# A nanobody against the helical face of Mini-ribonuclease 3

At the heart of this site sat a phenylalanine, projecting from a target helix and touched by all three of the nanobody's binding loops. The target was Mini-ribonuclease 3, an RNA-processing enzyme from Bacillota. Every structure and every verdict on binding here came from a computed prediction, and none from a measurement.

Target sequence: METRMIPPLALAYIGDSVYELYIREKLLLSGVTNVRRLHGKAVGYVKAKAQAEGLRRIMDILTEEELNVVKRGRNAKSYTVPKNADVQDYRHATGLEALIGYLYLKGDTDRLMFLMEQLISNIDDEKKGE

Starting nanobody: QVQLQESGGGLVAAGGSLRLSCAASGNSFRIIYMGWYRQAPGKERELVASISKDGRTSYADSVKGRFTISRDNAKNTVYLAMASLKPEDTAVYYCAAFALDIDSPVPTLFGATTYWGQGTQVTVSS

Folding the sequences together gives this model.
Amino acid sequence: METRMIPPLALAYIGDSVYELYIREKLLLSGVTNVRRLHGKAVGYVKAKAQAEGLRRIMDILTEEELNVVKRGRNAKSYTVPKNADVQDYRHATGLEALIGYLYLKGDTDRLMFLMEQLISNIDDEKKGE
Amino acid sequence: QVQLQESGGGLVAAGGSLRLSCAASGNSFRIIYMGWYRQAPGKERELVASISKDGRTSYADSVKGRFTISRDNAKNTVYLAMASLKPEDTAVYYCAAFALDIDSPVPTLFGATTYWGQGTQVTVSS
């Protein structure tokens, strides 16, 4: 299957699950074994605002191909986009999730792991307490 | 597991040049990316440059055209050539390796982690 032909919202649908799985595994393996704490910490990484900030941190290191996928995800049409300040965070999060889904389905596992690690670097220091 | 040995920091005048190096050693690991991060006083650590095992490079916008990352795969060593240095480049520079433990039972997607050097000070005087 040509991953370039996959619609951006479908890419984001897959990417949402891949990113959340990555976050949950990293937290669990770091020693967070209480499910309520695991859930609470994971939300801090996967909520739209956090994803939008994470995308901004990595924009400079994306390739042209990767930037095009992000743009497709940000520009994807959706009926359910909130009508308040969350719209921009939602669009940026969709762009990031589309990129993650793209790299996952393309099989570029080394690149995917690297970019997701950049998204979560330094977040543990800010989210240590609960 | 992965040990990182940094060198090359110091004091340099604005407009000058410096070359950082970092050698990675250890057993049973596969390096996916190497790179440099920097942290200025009162600021968060930021990625400056990265290079994959197949030579793909990336740079922060603030250093593009001035810094060059390169690698010697035989020595597991990465270099950061810094030119046209500015006072804003003053920071502690950390070598980092994103590496997979090849003996780990965890799948490759989730088994890689970042290893850090001790940091080296770069000071650019005006």

Residues are numbered sequentially along each chain, with no antibody numbering scheme.

That phenylalanine was target F114, and against it lay binder Y33 from CDR1, S50 from CDR2 and F98 from CDR3. Nearby, the target offered a hydrophobic M113 and the acidic D108, D110 and E117. CDR3 also reached a second target helix, carrying L21, Y22, E25 and K26, while CDR2 and the framework met a third at D60 and I61. Each candidate carried one mutation and was compared with its parent, the best design up to that point.

## The far end of CDR3

The first candidate changed L to A at position 109, which was predicted to be neutral. The leucine had rested against target T109. Alanine gave up that contact, but its backbone formed a hydrogen bond with target E25. Elsewhere, binder E44 came near the similarly charged target D125. Gains and losses may have cancelled, and the starting design remained the parent.

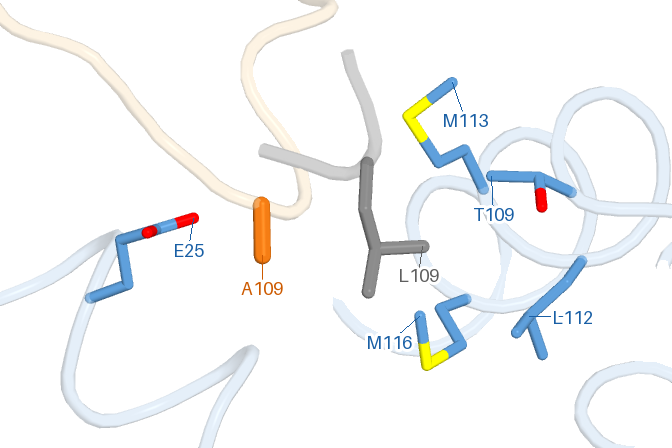
L to A at position 109, with the old side chain in gray, the new one in orange, and target residues including E25, T109 and M113 in blue. These views use one predicted model apiece and draw its polar contacts as dashes; some don't hold up in repeat predictions, and the text doesn't count them.

Changing T to S at position 114 came out level in the prediction. The binder's threonine had formed a hydrogen bond with target E117, and serine did the same. Both carry a hydroxyl at the same distance from the backbone, so threonine's extra methyl group apparently mattered little.

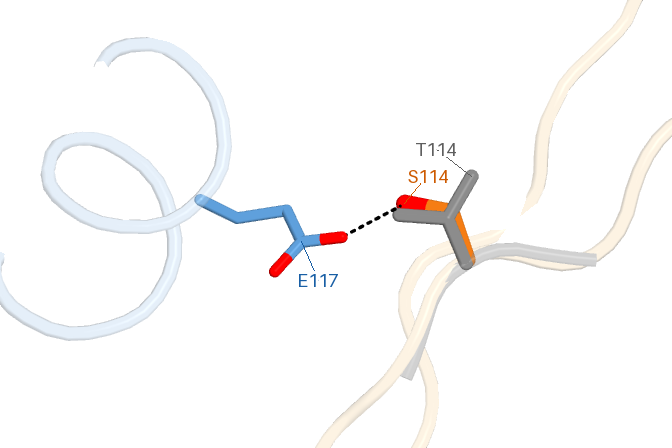
T to S at position 114, beside target E117.

Changing T to H at position 114 was predicted to be strongly deleterious. The model could no longer place the nanobody with confidence, so there were no new contacts to trust. Since serine had been tolerated, a reasonable inference was that this spot beside target E117 suited a small hydroxyl side chain far better than a bulky ring.

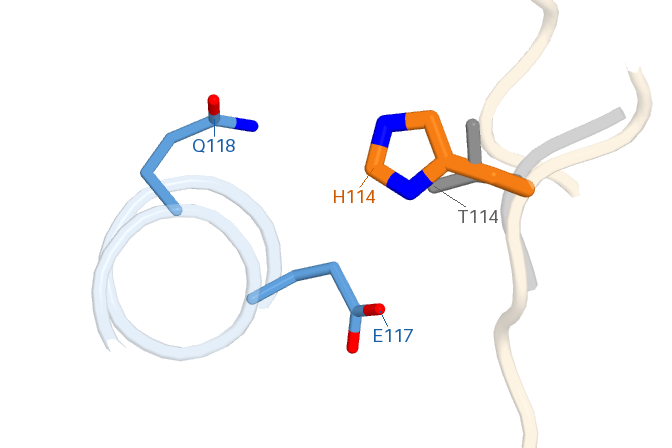
T to H at position 114, with target E117 and Q118.

## CDR2 and the rim of the site

In CDR2, S to N at position 58 made the nanobody less likely to bind, by the model. Serine had nestled against target I61 and hydrogen-bonded to its backbone. Asparagine can also form hydrogen bonds, but its longer amide may not have fitted so close to the target's main chain. No reliable arrangement of the complex emerged to confirm this, and serine stayed.

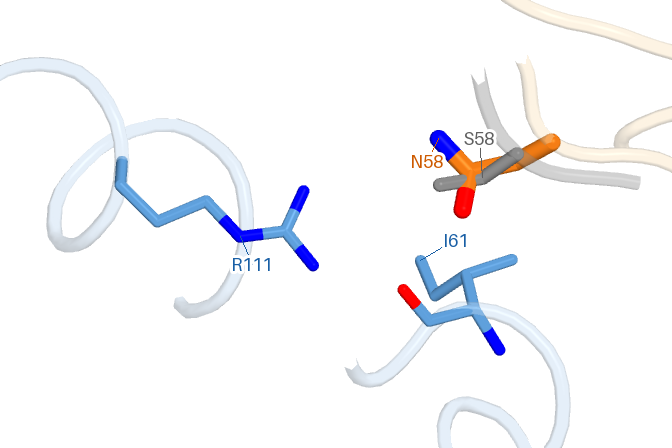
S to N at position 58, with target I61 and R111.

The mutation of S to Y at position 50 was expected to leave affinity about where it was. Serine had touched target F114, and tyrosine lay against the same ring. Pairing two aromatics can be favorable, but here the larger side chain found no additional partner.

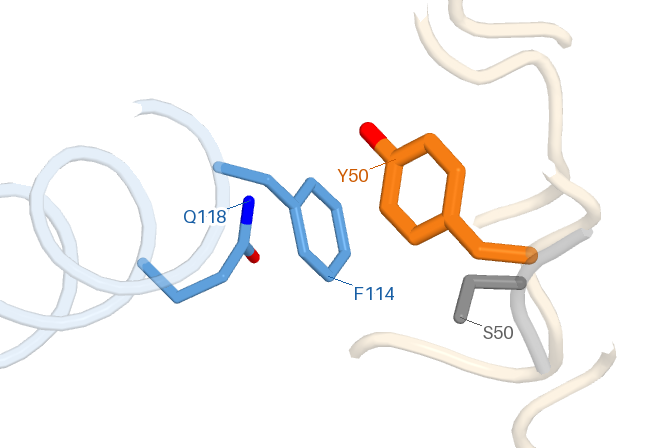
S to Y at position 50, with target F114 and Q118.

Over in CDR1, R to K at position 30 was predicted to be neutral. Arginine had formed a salt bridge with target D110, whereas lysine only grazed it. Perhaps a positive charge nearby was enough, or perhaps the bridge was worth little, as is common where water competes for the charges.

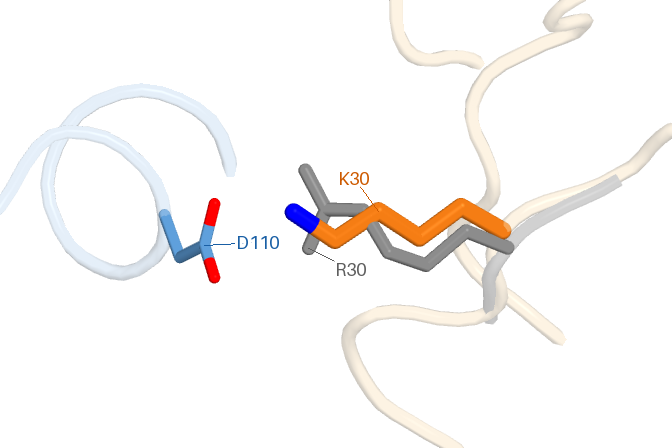
R to K at position 30, beside target D110.

Back in CDR3, L to I at position 109 came out neither ahead nor behind in the prediction. The side chain exchanged its contact with target T109 for one with target L21, and the backbone hydrogen-bonded to target E25. With leucine, alanine and isoleucine faring alike, this position seemed undemanding about aliphatic size and shape.

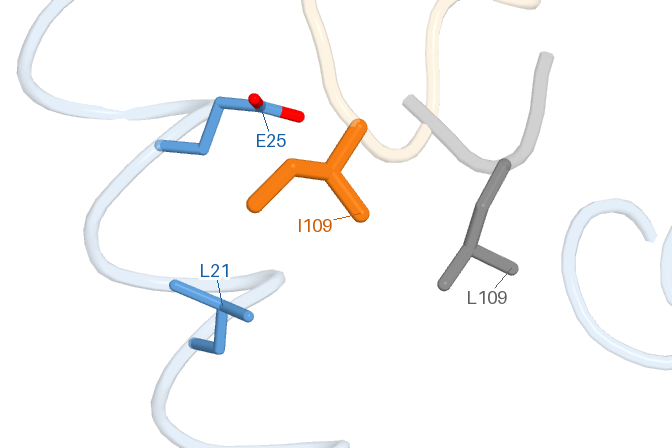
L to I at position 109, with the old binder laid onto the new pose near target L21 and E25.

In CDR2, K to S at position 53 left the nanobody about as likely to bind, by the model. Lysine had only brushed target D110, and serine made no lasting contact at all. There was probably little to lose, despite the opposite charges. The parent was still the starting design.

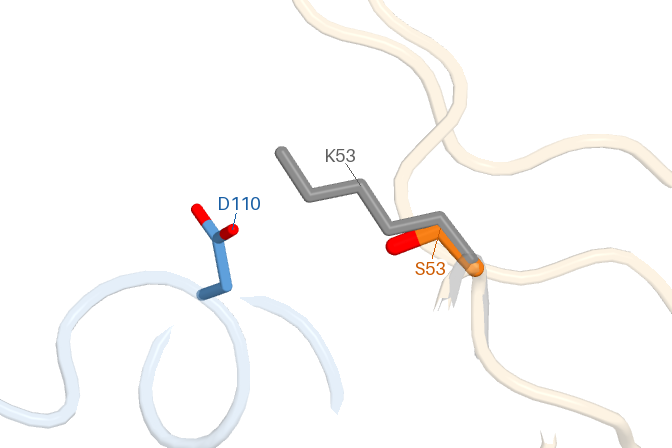
K to S at position 53, with target D110.

## The aromatic residues and their neighbors

The mutation of F to L at position 110, in CDR3, was predicted to destabilize the complex. The binder's phenylalanine had lain across target L21, Y22 and E25. Leucine kept Y22 and E25 but left L21, touching K26 and L29 further along that helix. Binder A112 also lost its backbone hydrogen bond to target K26. The broad ring may therefore have both covered the helix and positioned the adjoining loop, and it was retained.

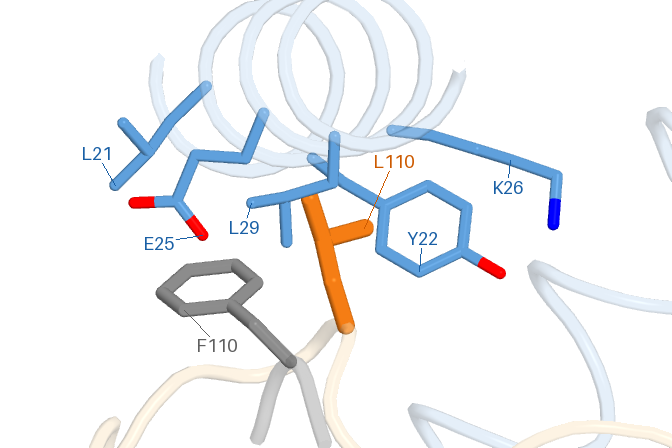
F to L at position 110, with target L21, Y22, E25, K26 and L29.

In CDR1, Y to H at position 33 was expected to reduce affinity. Tyrosine had pressed against target R111 and F114 and hydrogen-bonded to R111. Histidine kept only the F114 contact, and the salt bridge from binder R56 to target D108 disappeared as well. The shorter side chain presumably could not reach R111, which may have loosened the neighboring contacts.

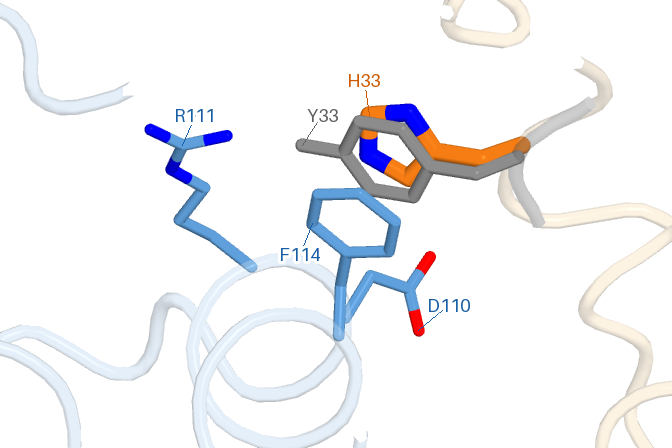
Y to H at position 33, with target D110, R111 and F114.

Changing Y to K at position 59, in CDR2, made no appreciable difference to the prediction. Both side chains had only glancing contact with target D60 and I61. Lysine might in principle have paired with the aspartate, but no salt bridge appeared, probably because it sat too far away.

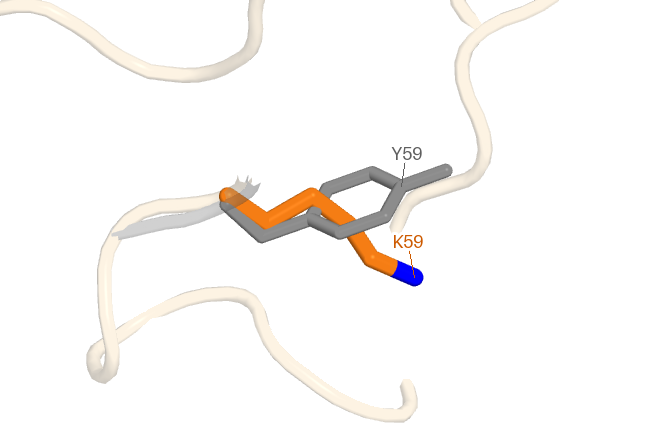
Y to K at position 59, with no target residue close enough to be drawn.

The candidate with S to F at position 50 was predicted to be neutral. Phenylalanine met target F114, just as serine and tyrosine had, and framework residue L47 picked up a contact with target Q118. The position seemed to have room for a ring without rewarding one, so the parent kept its serine.

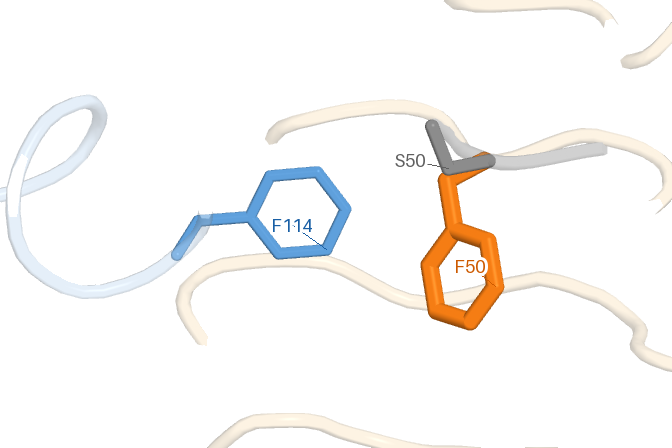
S to F at position 50, beside target F114.

Changing S to V at position 58 came out behind in the prediction. Valine has no hydroxyl to reproduce serine's hydrogen bond with the backbone of target I61, and the model settled on no dependable binding geometry. A polar and a nonpolar replacement had now both fared worse, suggesting that serine's small size, its hydroxyl, or both suited this spot.

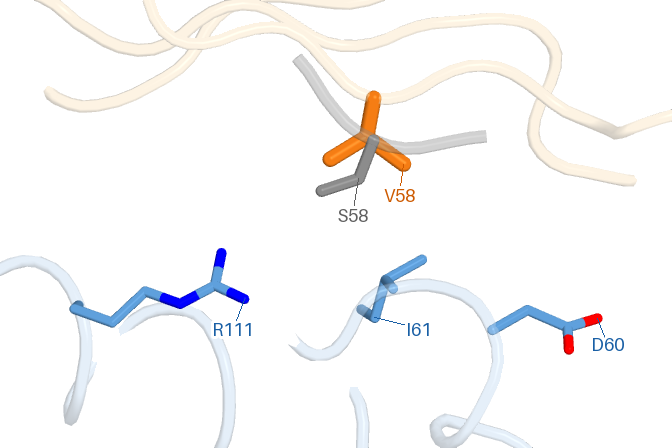
S to V at position 58, with target D60, I61 and R111.

## Around target M113 and D108

In CDR3, F to L at position 98 was predicted to be beneficial. Leucine touched the same target residues as phenylalanine had, namely M113, F114 and E117, while binder L100 gained a contact with M113. A smaller, more flexible hydrophobic side chain may have let the loop settle closer to the helix. This candidate became the parent.

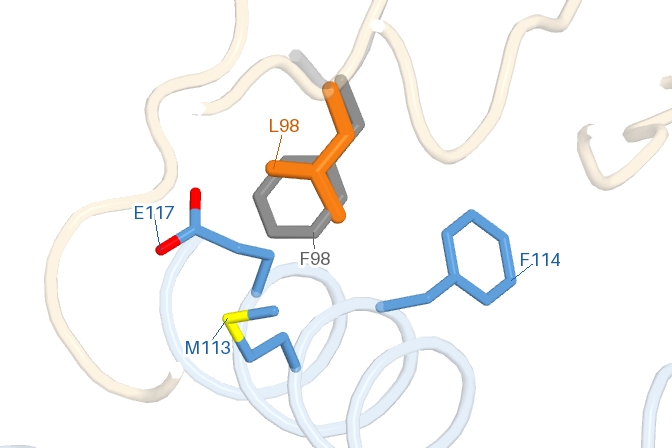
F to L at position 98, with target M113, F114 and E117.

On that parent, R to D at position 56 in CDR2 was predicted to destabilize the complex severely. Arginine had formed a salt bridge with target D108. With aspartate, the nanobody's placement became too uncertain to interpret. The likely cause was the charge reversal, which removed an attraction and brought a negative charge toward an acidic patch. Arginine was kept.

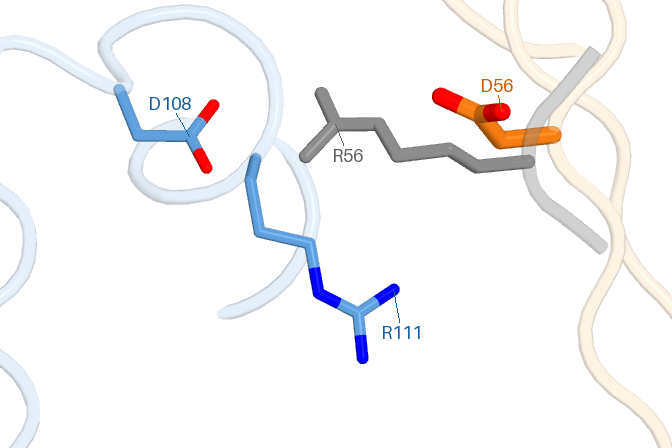
R to D at position 56, with target D108 and R111.

In CDR3, L to Q at position 100 was expected to enhance affinity. Glutamine lay against target M113 as leucine had, so the local contact did not explain the gain. Further along the loop, binder F110 added a contact with target T109, and the backbone of binder G111 hydrogen-bonded to target E25. Meanwhile, binder S58 lost its packing against target I61, as did binder D61 against target D60. The nanobody may have shifted in favor of CDR3. This mutation was carried forward.

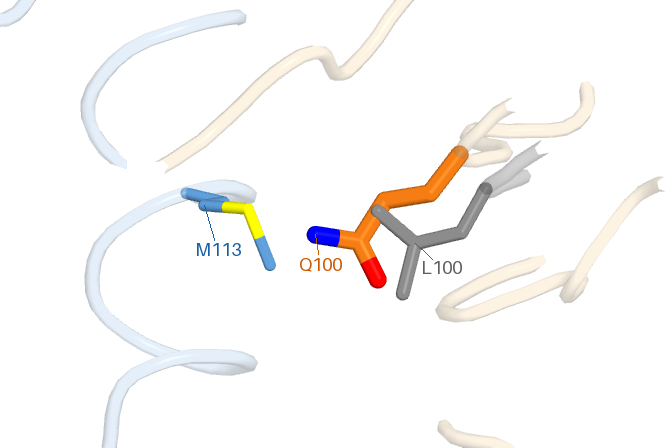
L to Q at position 100, beside target M113.

## The interface as a whole

The best design combined F to L at position 98 with L to Q at position 100. It came out far ahead of the starting nanobody in the prediction, although confidence in its modelled interface was only moderate.

Final nanobody: QVQLQESGGGLVAAGGSLRLSCAASGNSFRIIYMGWYRQAPGKERELVASISKDGRTSYADSVKGRFTISRDNAKNTVYLAMASLKPEDTAVYYCAALAQDIDSPVPTLFGATTYWGQGTQVTVSS

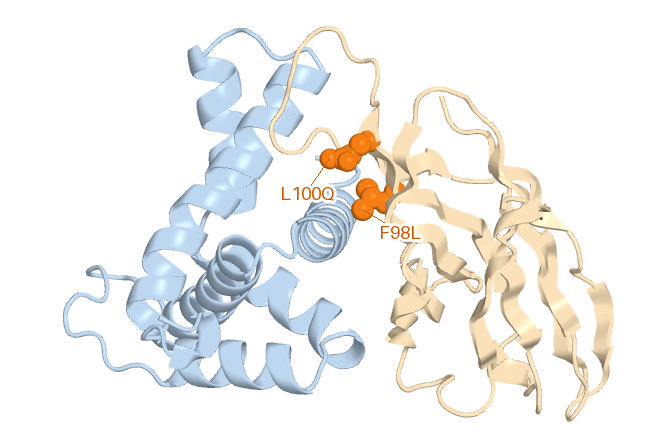
The whole final complex, with the target in pale blue, the binder in pale orange, and the changed side chains at positions 98 and 100 as orange spheres.

So what did this target want from a binder? Over target M113 and F114, the predictions favored leucine over phenylalanine at binder position 98 and, with that leucine present, glutamine over leucine at 100. Large rings were preferred in two other places: tyrosine at 33, against target R111 and F114, and phenylalanine at 110, against target L21 and Y22. Around that phenylalanine, the CDR3 backbone hydrogen-bonded to target E25 and K26.

Among the polar positions, the predictions favored arginine at 56, opposite target D108, and a small hydroxyl side chain at 114, opposite target E117. Serine was preferred at 58, though it was tested only in the starting design and had no steady contact in the final one. Binder positions 30, 50, 53, 59 and 109 tolerated the replacements tried without gaining from them.

The changes to avoid, by the model, were above all a negative charge at 56 and a bulky histidine at 114, followed by smaller side chains at 33 or 110 and larger ones at 58.